Q: What surface does the binder cover? The target is a PDZ domain-containing protein from Dorylaimia, possibly just one domain of it, and the binder is a nanobody.

Target: MSTTETVTVRMSRSDPSTIWGFRLHGGKEFSTPLVISKVTERSLSERAGLKEGDQVVSISGRSAASMFHKEAQEAIFACGDNVELVVQRY

Starting nanobody: QVQLQESGGGLVQAGGSLRLSCAASGSSISDYFAGWYRQAPGKQRELVAAISGLGYTAYANSVKGRFTISRDNAANTVYLQMNSLKPEDTAVYYCNVSDDMLIPDGEEYWGQGTQVTVSS

Modelled complex:
Amino acid sequence: MSTTETVTVRMSRSDPSTIWGFRLHGGKEFSTPLVISKVTERSLSERAGLKEGDQVVSISGRSAASMFHKEAQEAIFACGDNVELVVQRY
Amino acid sequence: QVQLQESGGGLVQAGGSLRLSCAASGSSISDYFAGWYRQAPGKQRELVAAISGLGYTAYANSVKGRFTISRDNAANTVYLQMNSLKPEDTAVYYCNVSDDMLIPDGEEYWGQGTQVTVSS
Repeated sequence: MSTTETVTVRMSRSDPSTIWGFRLHGGKEFSTPLVISKVTERSLSERAGLKEGDQVVSISGRSAASMFHKEAQEAIFACGDNVELVVQRY
Repeated sequence: QVQLQESGGGLVQAGGSLRLSCAASGSSISDYFAGWYRQAPGKQRELVAAISGLGYTAYANSVKGRFTISRDNAANTVYLQMNSLKPEDTAVYYCNVSDDMLIPDGEEYWGQGTQVTVSS
């Protein structure tokens, strides 16, 4: 049985022009979980503790389990300047 | 492949209004994130406003309450309504569409820009 850790990552930015600094992969249409596939060095995401391989469980309170990839992008965009990701980390 | 053509720029007095249009051709942009950026001489290009495929919007702090981004997917067009214009808004305004706004290594397209000049 794999050991997993649930991590809550909270990020804030002062302006929409600041990128969060992560790439998202997967989604319902690909029959794969939503996963953080890259974290940009020295970004808000790296400083907040997001890591490559993190499986996204929720986006600011919305379950990500059945989201299409674009749905997840829309959900993050809709959060504005304050994003909370709940992830599972192996 | 998407081509973007901006229009609606020009010279306007401070306090005035302009409406920019960005017409897309080649493919539908209805699923793209769209945005307006601006670049003043000697400055880096900066985000002004963005709109998601579902219609969520974001605005730079310097334009909140004065500018409104919108889209008309049937017309394949994105708009920027600019009210209460200030000399500081003088710049070339560029339209952008992108399939991913999280890390900008996805597919994206830019227009050639339209000049906006606000006189005092």

A: It covers a helix, a strand and nearby loops. The nanobody's CDR1 and CDR2 lie against the target helix around K70, E74 and F77, its CDR3 reaches the target strand at F22 and R23, and its framework meets the target loop around P16. Numbering is sequential along each chain, not an antibody scheme. All structures and binding outcomes here are computed predictions, not measurements.

Q: Starting with the nanobody's CDR3, does M101F leave binding intact?

A: Yes, and it improves predicted binding. Methionine rests on the target's F77, while phenylalanine also reaches Q73 and I76. The broad ring probably covers more of the helix. This becomes the working design.

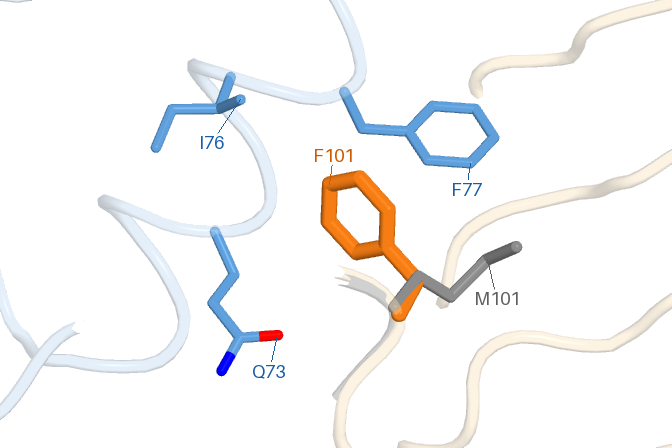
M101F beside target Q73, I76 and F77, with the old side chain gray, the new one orange and target residues blue. Here and below, any dashes link polar atoms that lie close in one sampled model; the discussion ignores those that don't recur across predictions.

Q: Is binding impaired by S52K with D99R?

A: Yes, severely, in the prediction. In CDR2, S52 hydrogen-bonds to the target's E74 and lies against F77; in CDR3, the backbone of D99 bonds to target K70. The variant has no reliable placement. Lysine may be too long, or arginine repelled by K70, but the two effects can't be separated.

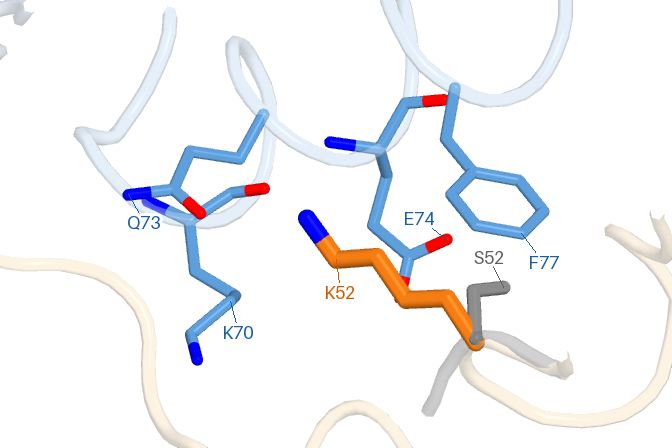
S52K laid onto the earlier pose, near target K70, Q73, E74 and F77.

Q: True or false: F33H, Y56P and D105E together strengthen binding.

A: False; predicted binding gets far weaker. The rings of F33 in CDR1 and Y56 in CDR2 both cover the target's F77, and D105 in CDR3 pairs with its R23. The variant sits differently, with histidine against target F30 and H69, proline against H25 and glutamate paired with R13. Replacing both rings plausibly loosens the hold on the helix.

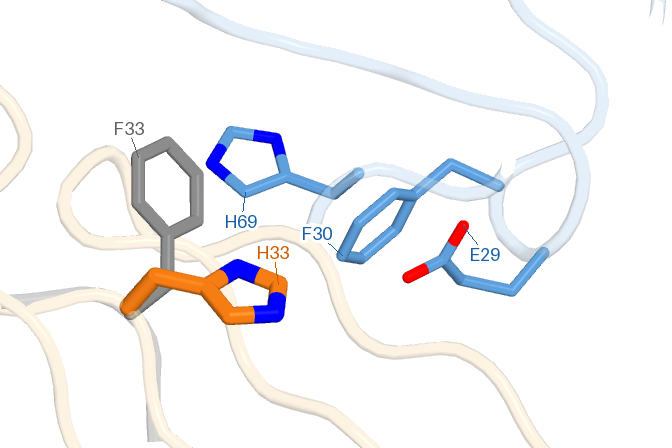
F33H, with the old binder laid onto the new pose, near target E29, F30 and H69.

Q: With I103T, does the binder hold onto the target any differently?

A: Yes, it is predicted to hold on better. This CDR3 isoleucine touches the target's G21, F22, R23 and K38, whereas threonine touches only R23. Fewer contacts don't explain a gain, though a small polar group may suit those charged neighbours. The working design takes T103.

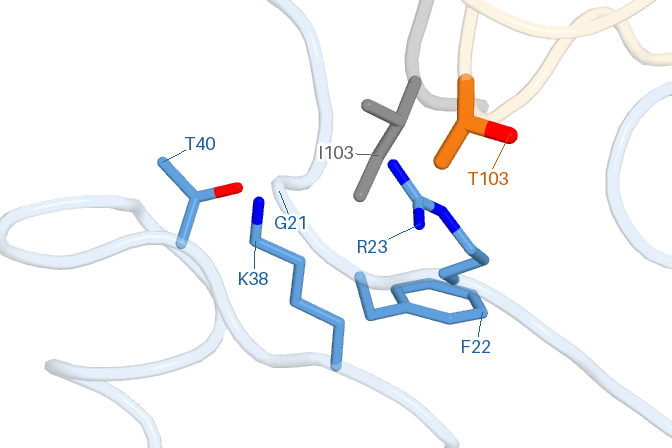
I103T beside target G21, F22, R23, K38 and T40.

Q: What is the impact of L54G, F101M and L102F together?

A: Predicted binding strength increases. In CDR2, glycine gives up leucine's side-chain contact with target E74 but keeps the backbone bond. Back as methionine, position 101 only grazes the target. At 102, leucine touches target F22, L24 and I76; phenylalanine fits among W20, F22, Q73 and I76 and bonds backbone to backbone with G21.

The salt bridge to target R23 also passes from the binder's D105 to D100. The new ring may take over the job of F101 on the helix, but no swap is isolated here. All three carry forward.

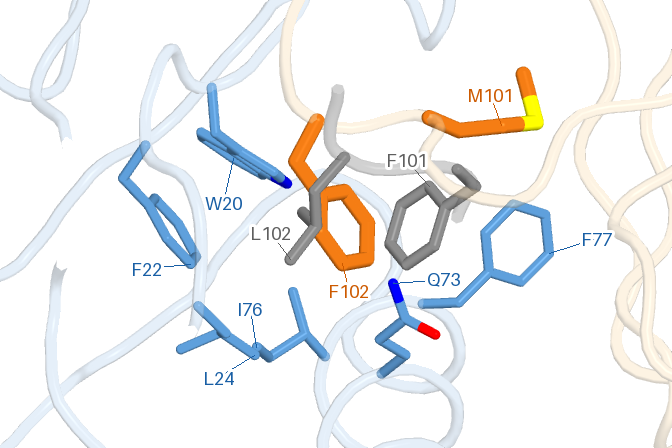
L102F and F101M among target W20, F22, L24, Q73, I76 and F77.

Q: True or false: with G54H, M101Y and D105Q, the binder holds less tightly than the working design.

A: True, far less tightly by prediction. The pose shifts: histidine moves from the target's E74 to H25, tyrosine bonds to its R23, and glutamine loses the salt bridge D105 makes with its K38. The binder's D100 and F102 lose their bonds to target R23 and G21. Added bulk may dislodge the loops.

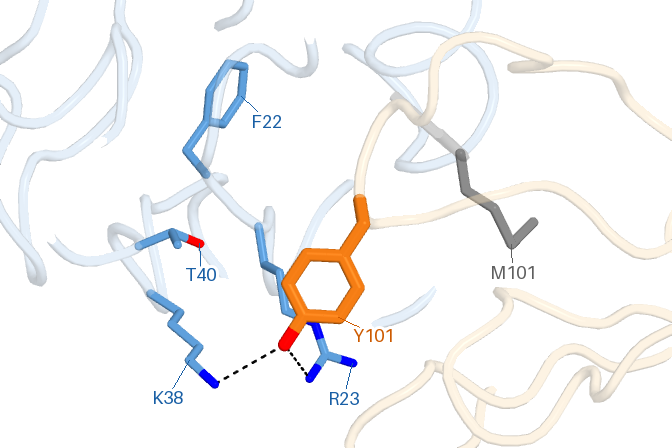
M101Y, with the old binder laid onto the new pose, near target F22, R23, K38 and T40.

Q: Does F102I leave binding intact?

A: No, it greatly impairs predicted binding. Isoleucine still meets the target's F22, Q73 and I76, but loses W20 and the backbone bond to G21. New contacts elsewhere don't compensate. This lone swap suggests that the hydrophobic hollow between strand and helix favors a large, flat ring.

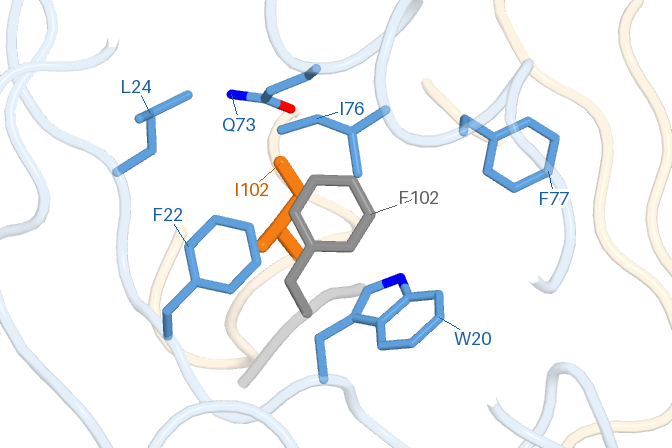
F102I among target W20, F22, L24, Q73, I76 and F77.

Q: Is binding impaired by D31T, G53R and D100R?

A: Yes, the predicted loss is large, and no dependable pose emerges. In the working design, D31 of CDR1 brushes target K70, the G53 backbone in CDR2 bonds to E74, and D100 pairs with R23. Reversing that last charge could cause repulsion, and arginine at 53 could crowd the helix.

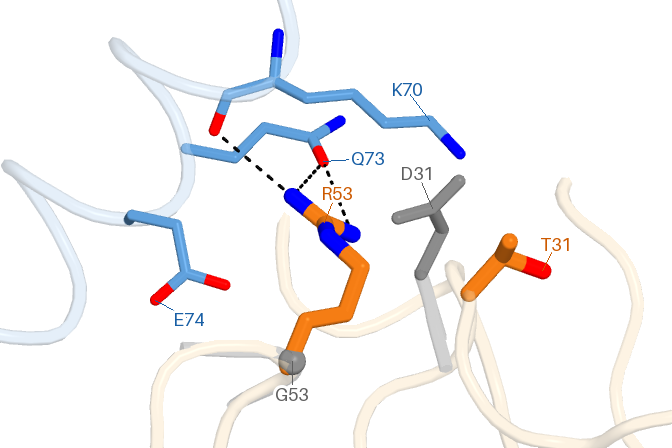
G53R and D31T near target K70, Q73 and E74.

Q: True or false: A58K strengthens binding.

A: False; predicted binding gets weaker. This CDR2 alanine nestles against the target's P16 and F77. Lysine keeps F77 and bonds to the P16 backbone, but brings its positive charge near target R13. The framework's L47 loses P16, and N61 loses its bonds to target S14 and D15. Both length and charge seem unsuitable.

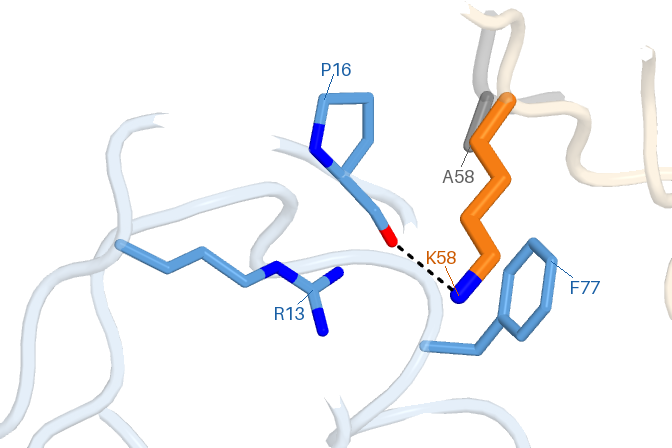
A58K beside target R13, P16 and F77.

Q: With D31N, F33L and Y56R, does the binder hold on any differently?

A: Yes, it is predicted to lose much of its hold, with no trustworthy pose. D31 only skims target K70, but F33 covers the target's Q73 and F77, and Y56 its F77 and A78. Losing both aromatic rings is again the likeliest cause, though unproven.

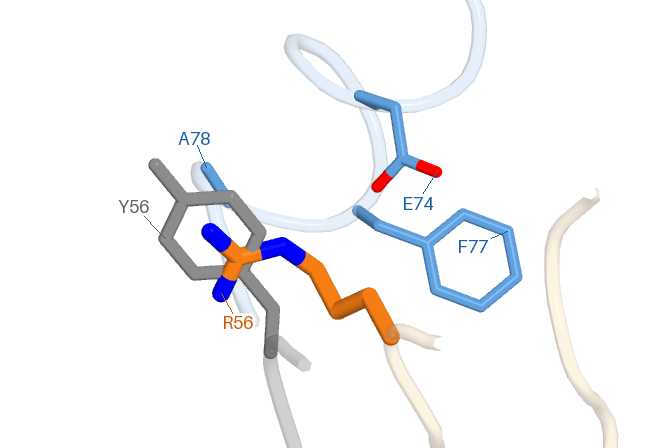
Y56R near target E74, F77 and A78.

Q: What is the impact of S52I with G54S?

A: Predicted binding strength drops sharply, and the binder's placement becomes uncertain. Both original residues hydrogen-bond to target E74. Isoleucine has no hydroxyl to offer and adds bulk beside target F77, while serine might alter the turn that glycine allows.

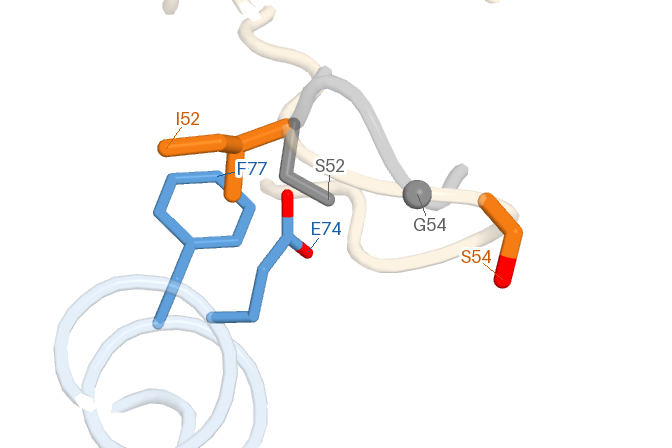
S52I and G54S laid onto the earlier pose, near target E74 and F77.

Q: True or false: with S52G, G54L and Y59F, the binder holds less tightly than the working design.

A: True, it is expected to bind less tightly. Glycine at 52 only grazes target E74 and F77, and leucine at 54 leans on E74 without the backbone bond. Either ring at CDR2 position 59 just brushes target P16. The lost hydrogen bonds to E74 probably account for the decline.

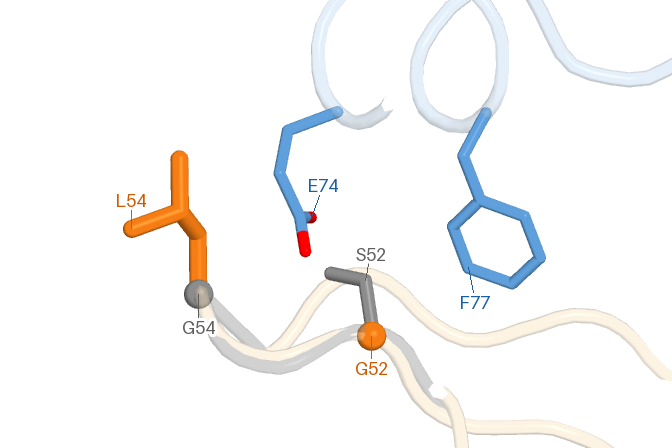
S52G and G54L beside target E74 and F77.

Q: Do Y59M, D100N and P104L leave binding intact?

A: No, they impair predicted binding. Position 59 stays marginal. Neutral asparagine at 100 gives up the salt bridge to target R23, although the binder's D105 takes it over. Leucine at 104 keeps target I19 but loses proline's contact with T40. CDR3 may also miss proline's stiffness.

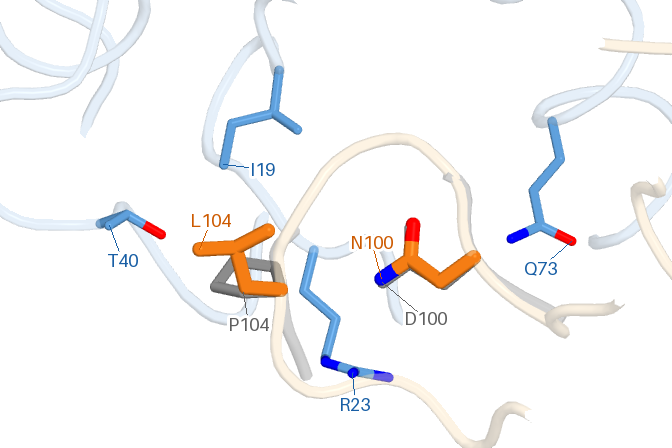
P104L and D100N near target I19, R23, T40 and Q73.

Q: Is binding impaired by G53A with G106P?

A: Not at all; predicted binding is enhanced. Alanine keeps the backbone bond to target E74, and proline, like glycine, hardly meets R23. Next door, the binder's D105 gains a backbone bond and a salt bridge to R23, while T103 leaves target F22. Replacing flexible glycines may steady the loops, though neither swap can be credited alone. Both join the working design.

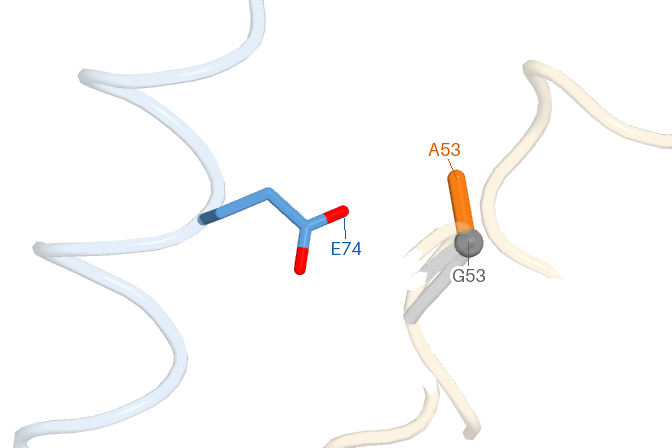
G53A beside target E74.

Q: True or false: F33D, T103V and P104R strengthen binding.

A: False; predicted binding is far weaker, with no convincing pose. Beforehand, F33 lies on the target's Q73 and F77, T103 on its R23, and P104 on its I19 and T40. Two largely nonpolar contacts receive charged side chains, which probably matters more than threonine's lost hydroxyl.

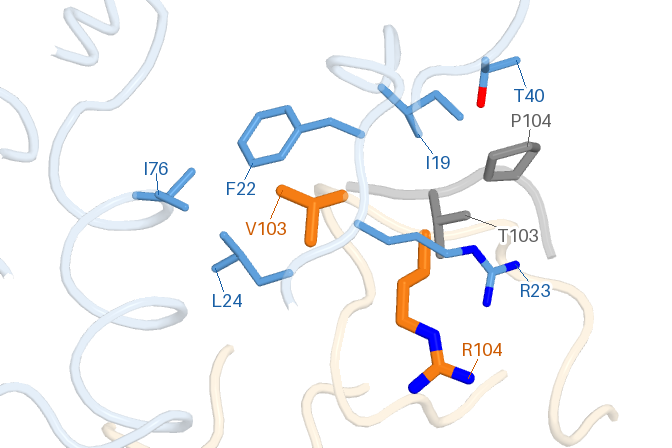
T103V and P104R near target I19, F22, R23, L24, T40 and I76.

Q: With F102L, does the binder hold on any differently?

A: Yes, its predicted hold is much poorer. Leucine keeps the backbone bonds to target G21 and F22, still touches F22 and I76, and adds L24, but loses W20, Q73 and F77. Since those bonds survive, the ring's reach seems to be what counts, consistent with the isoleucine result.

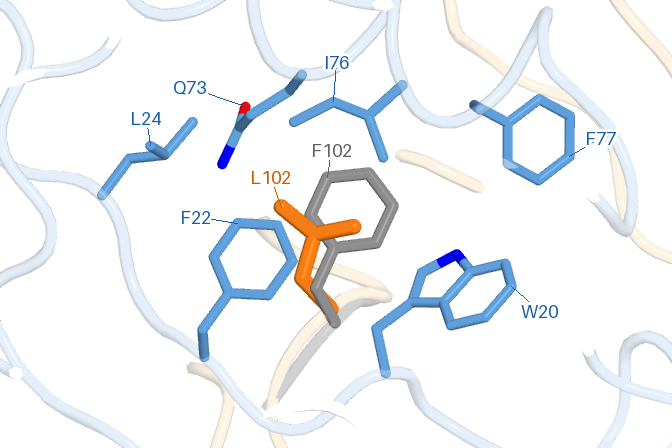
F102L among target W20, F22, L24, Q73, I76 and F77.

Q: What is the impact of D105N?

A: Predicted binding strength is essentially unaffected. Asparagine loses the salt bridge to target R23 but keeps the backbone bond, so the charge looks dispensable here. The working design keeps D105.

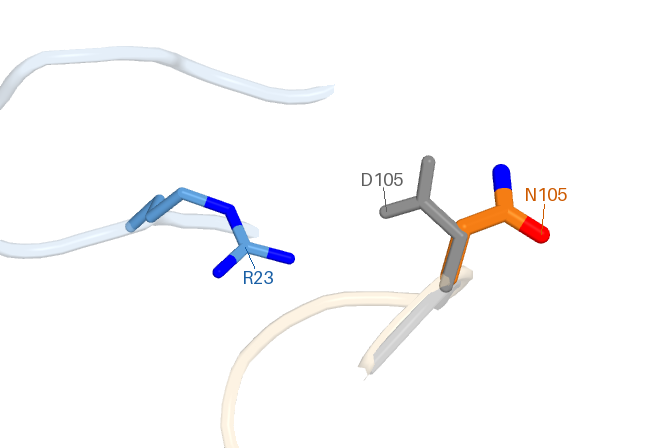
D105N beside target R23.

Q: Which design is best overall?

A: The one carrying G53A, L54G, L102F, I103T and G106P, with position 101 back at methionine. Its modelled interface is confident, and its predicted binding is far better than at the start.

Final nanobody: QVQLQESGGGLVQAGGSLRLSCAASGSSISDYFAGWYRQAPGKQRELVAAISAGGYTAYANSVKGRFTISRDNAANTVYLQMNSLKPEDTAVYYCNVSDDMFTPDPEEYWGQGTQVTVSS

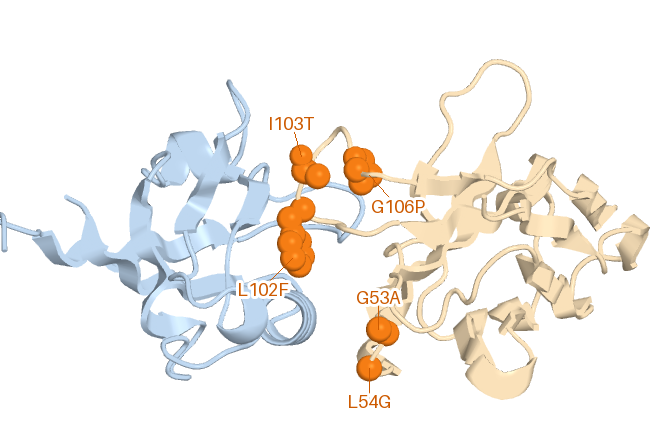
The final complex, with the target pale blue, the binder pale orange and side chains that differ from the start as orange spheres.

Q: What does this target want from a binder?

A: Most clearly, the predictions favor phenylalanine at binder position 102, spanning the target's W20, F22, Q73, I76 and F77; leucine and isoleucine fall well short. They also favor threonine over isoleucine at 103, beside target R23, and compact alanine over lysine at 58, where the framework's L47 and N61 hold the neighbouring target loop.

With less certainty, because these swaps come in groups, they favor aromatic rings at binder positions 33 and 56 around target F77, and small residues at 52 to 54, where a serine hydroxyl and the backbone bond to target E74. Prolines at 104 and 106 appear to suit CDR3, while the backbone bond from 105 to target R23 may be enough without its charge.

The predictions argue against shrinking the ring at 102, placing a long positive side chain near target R13, removing hydrogen bonds to target E74, or stripping the aromatic cover from target F77.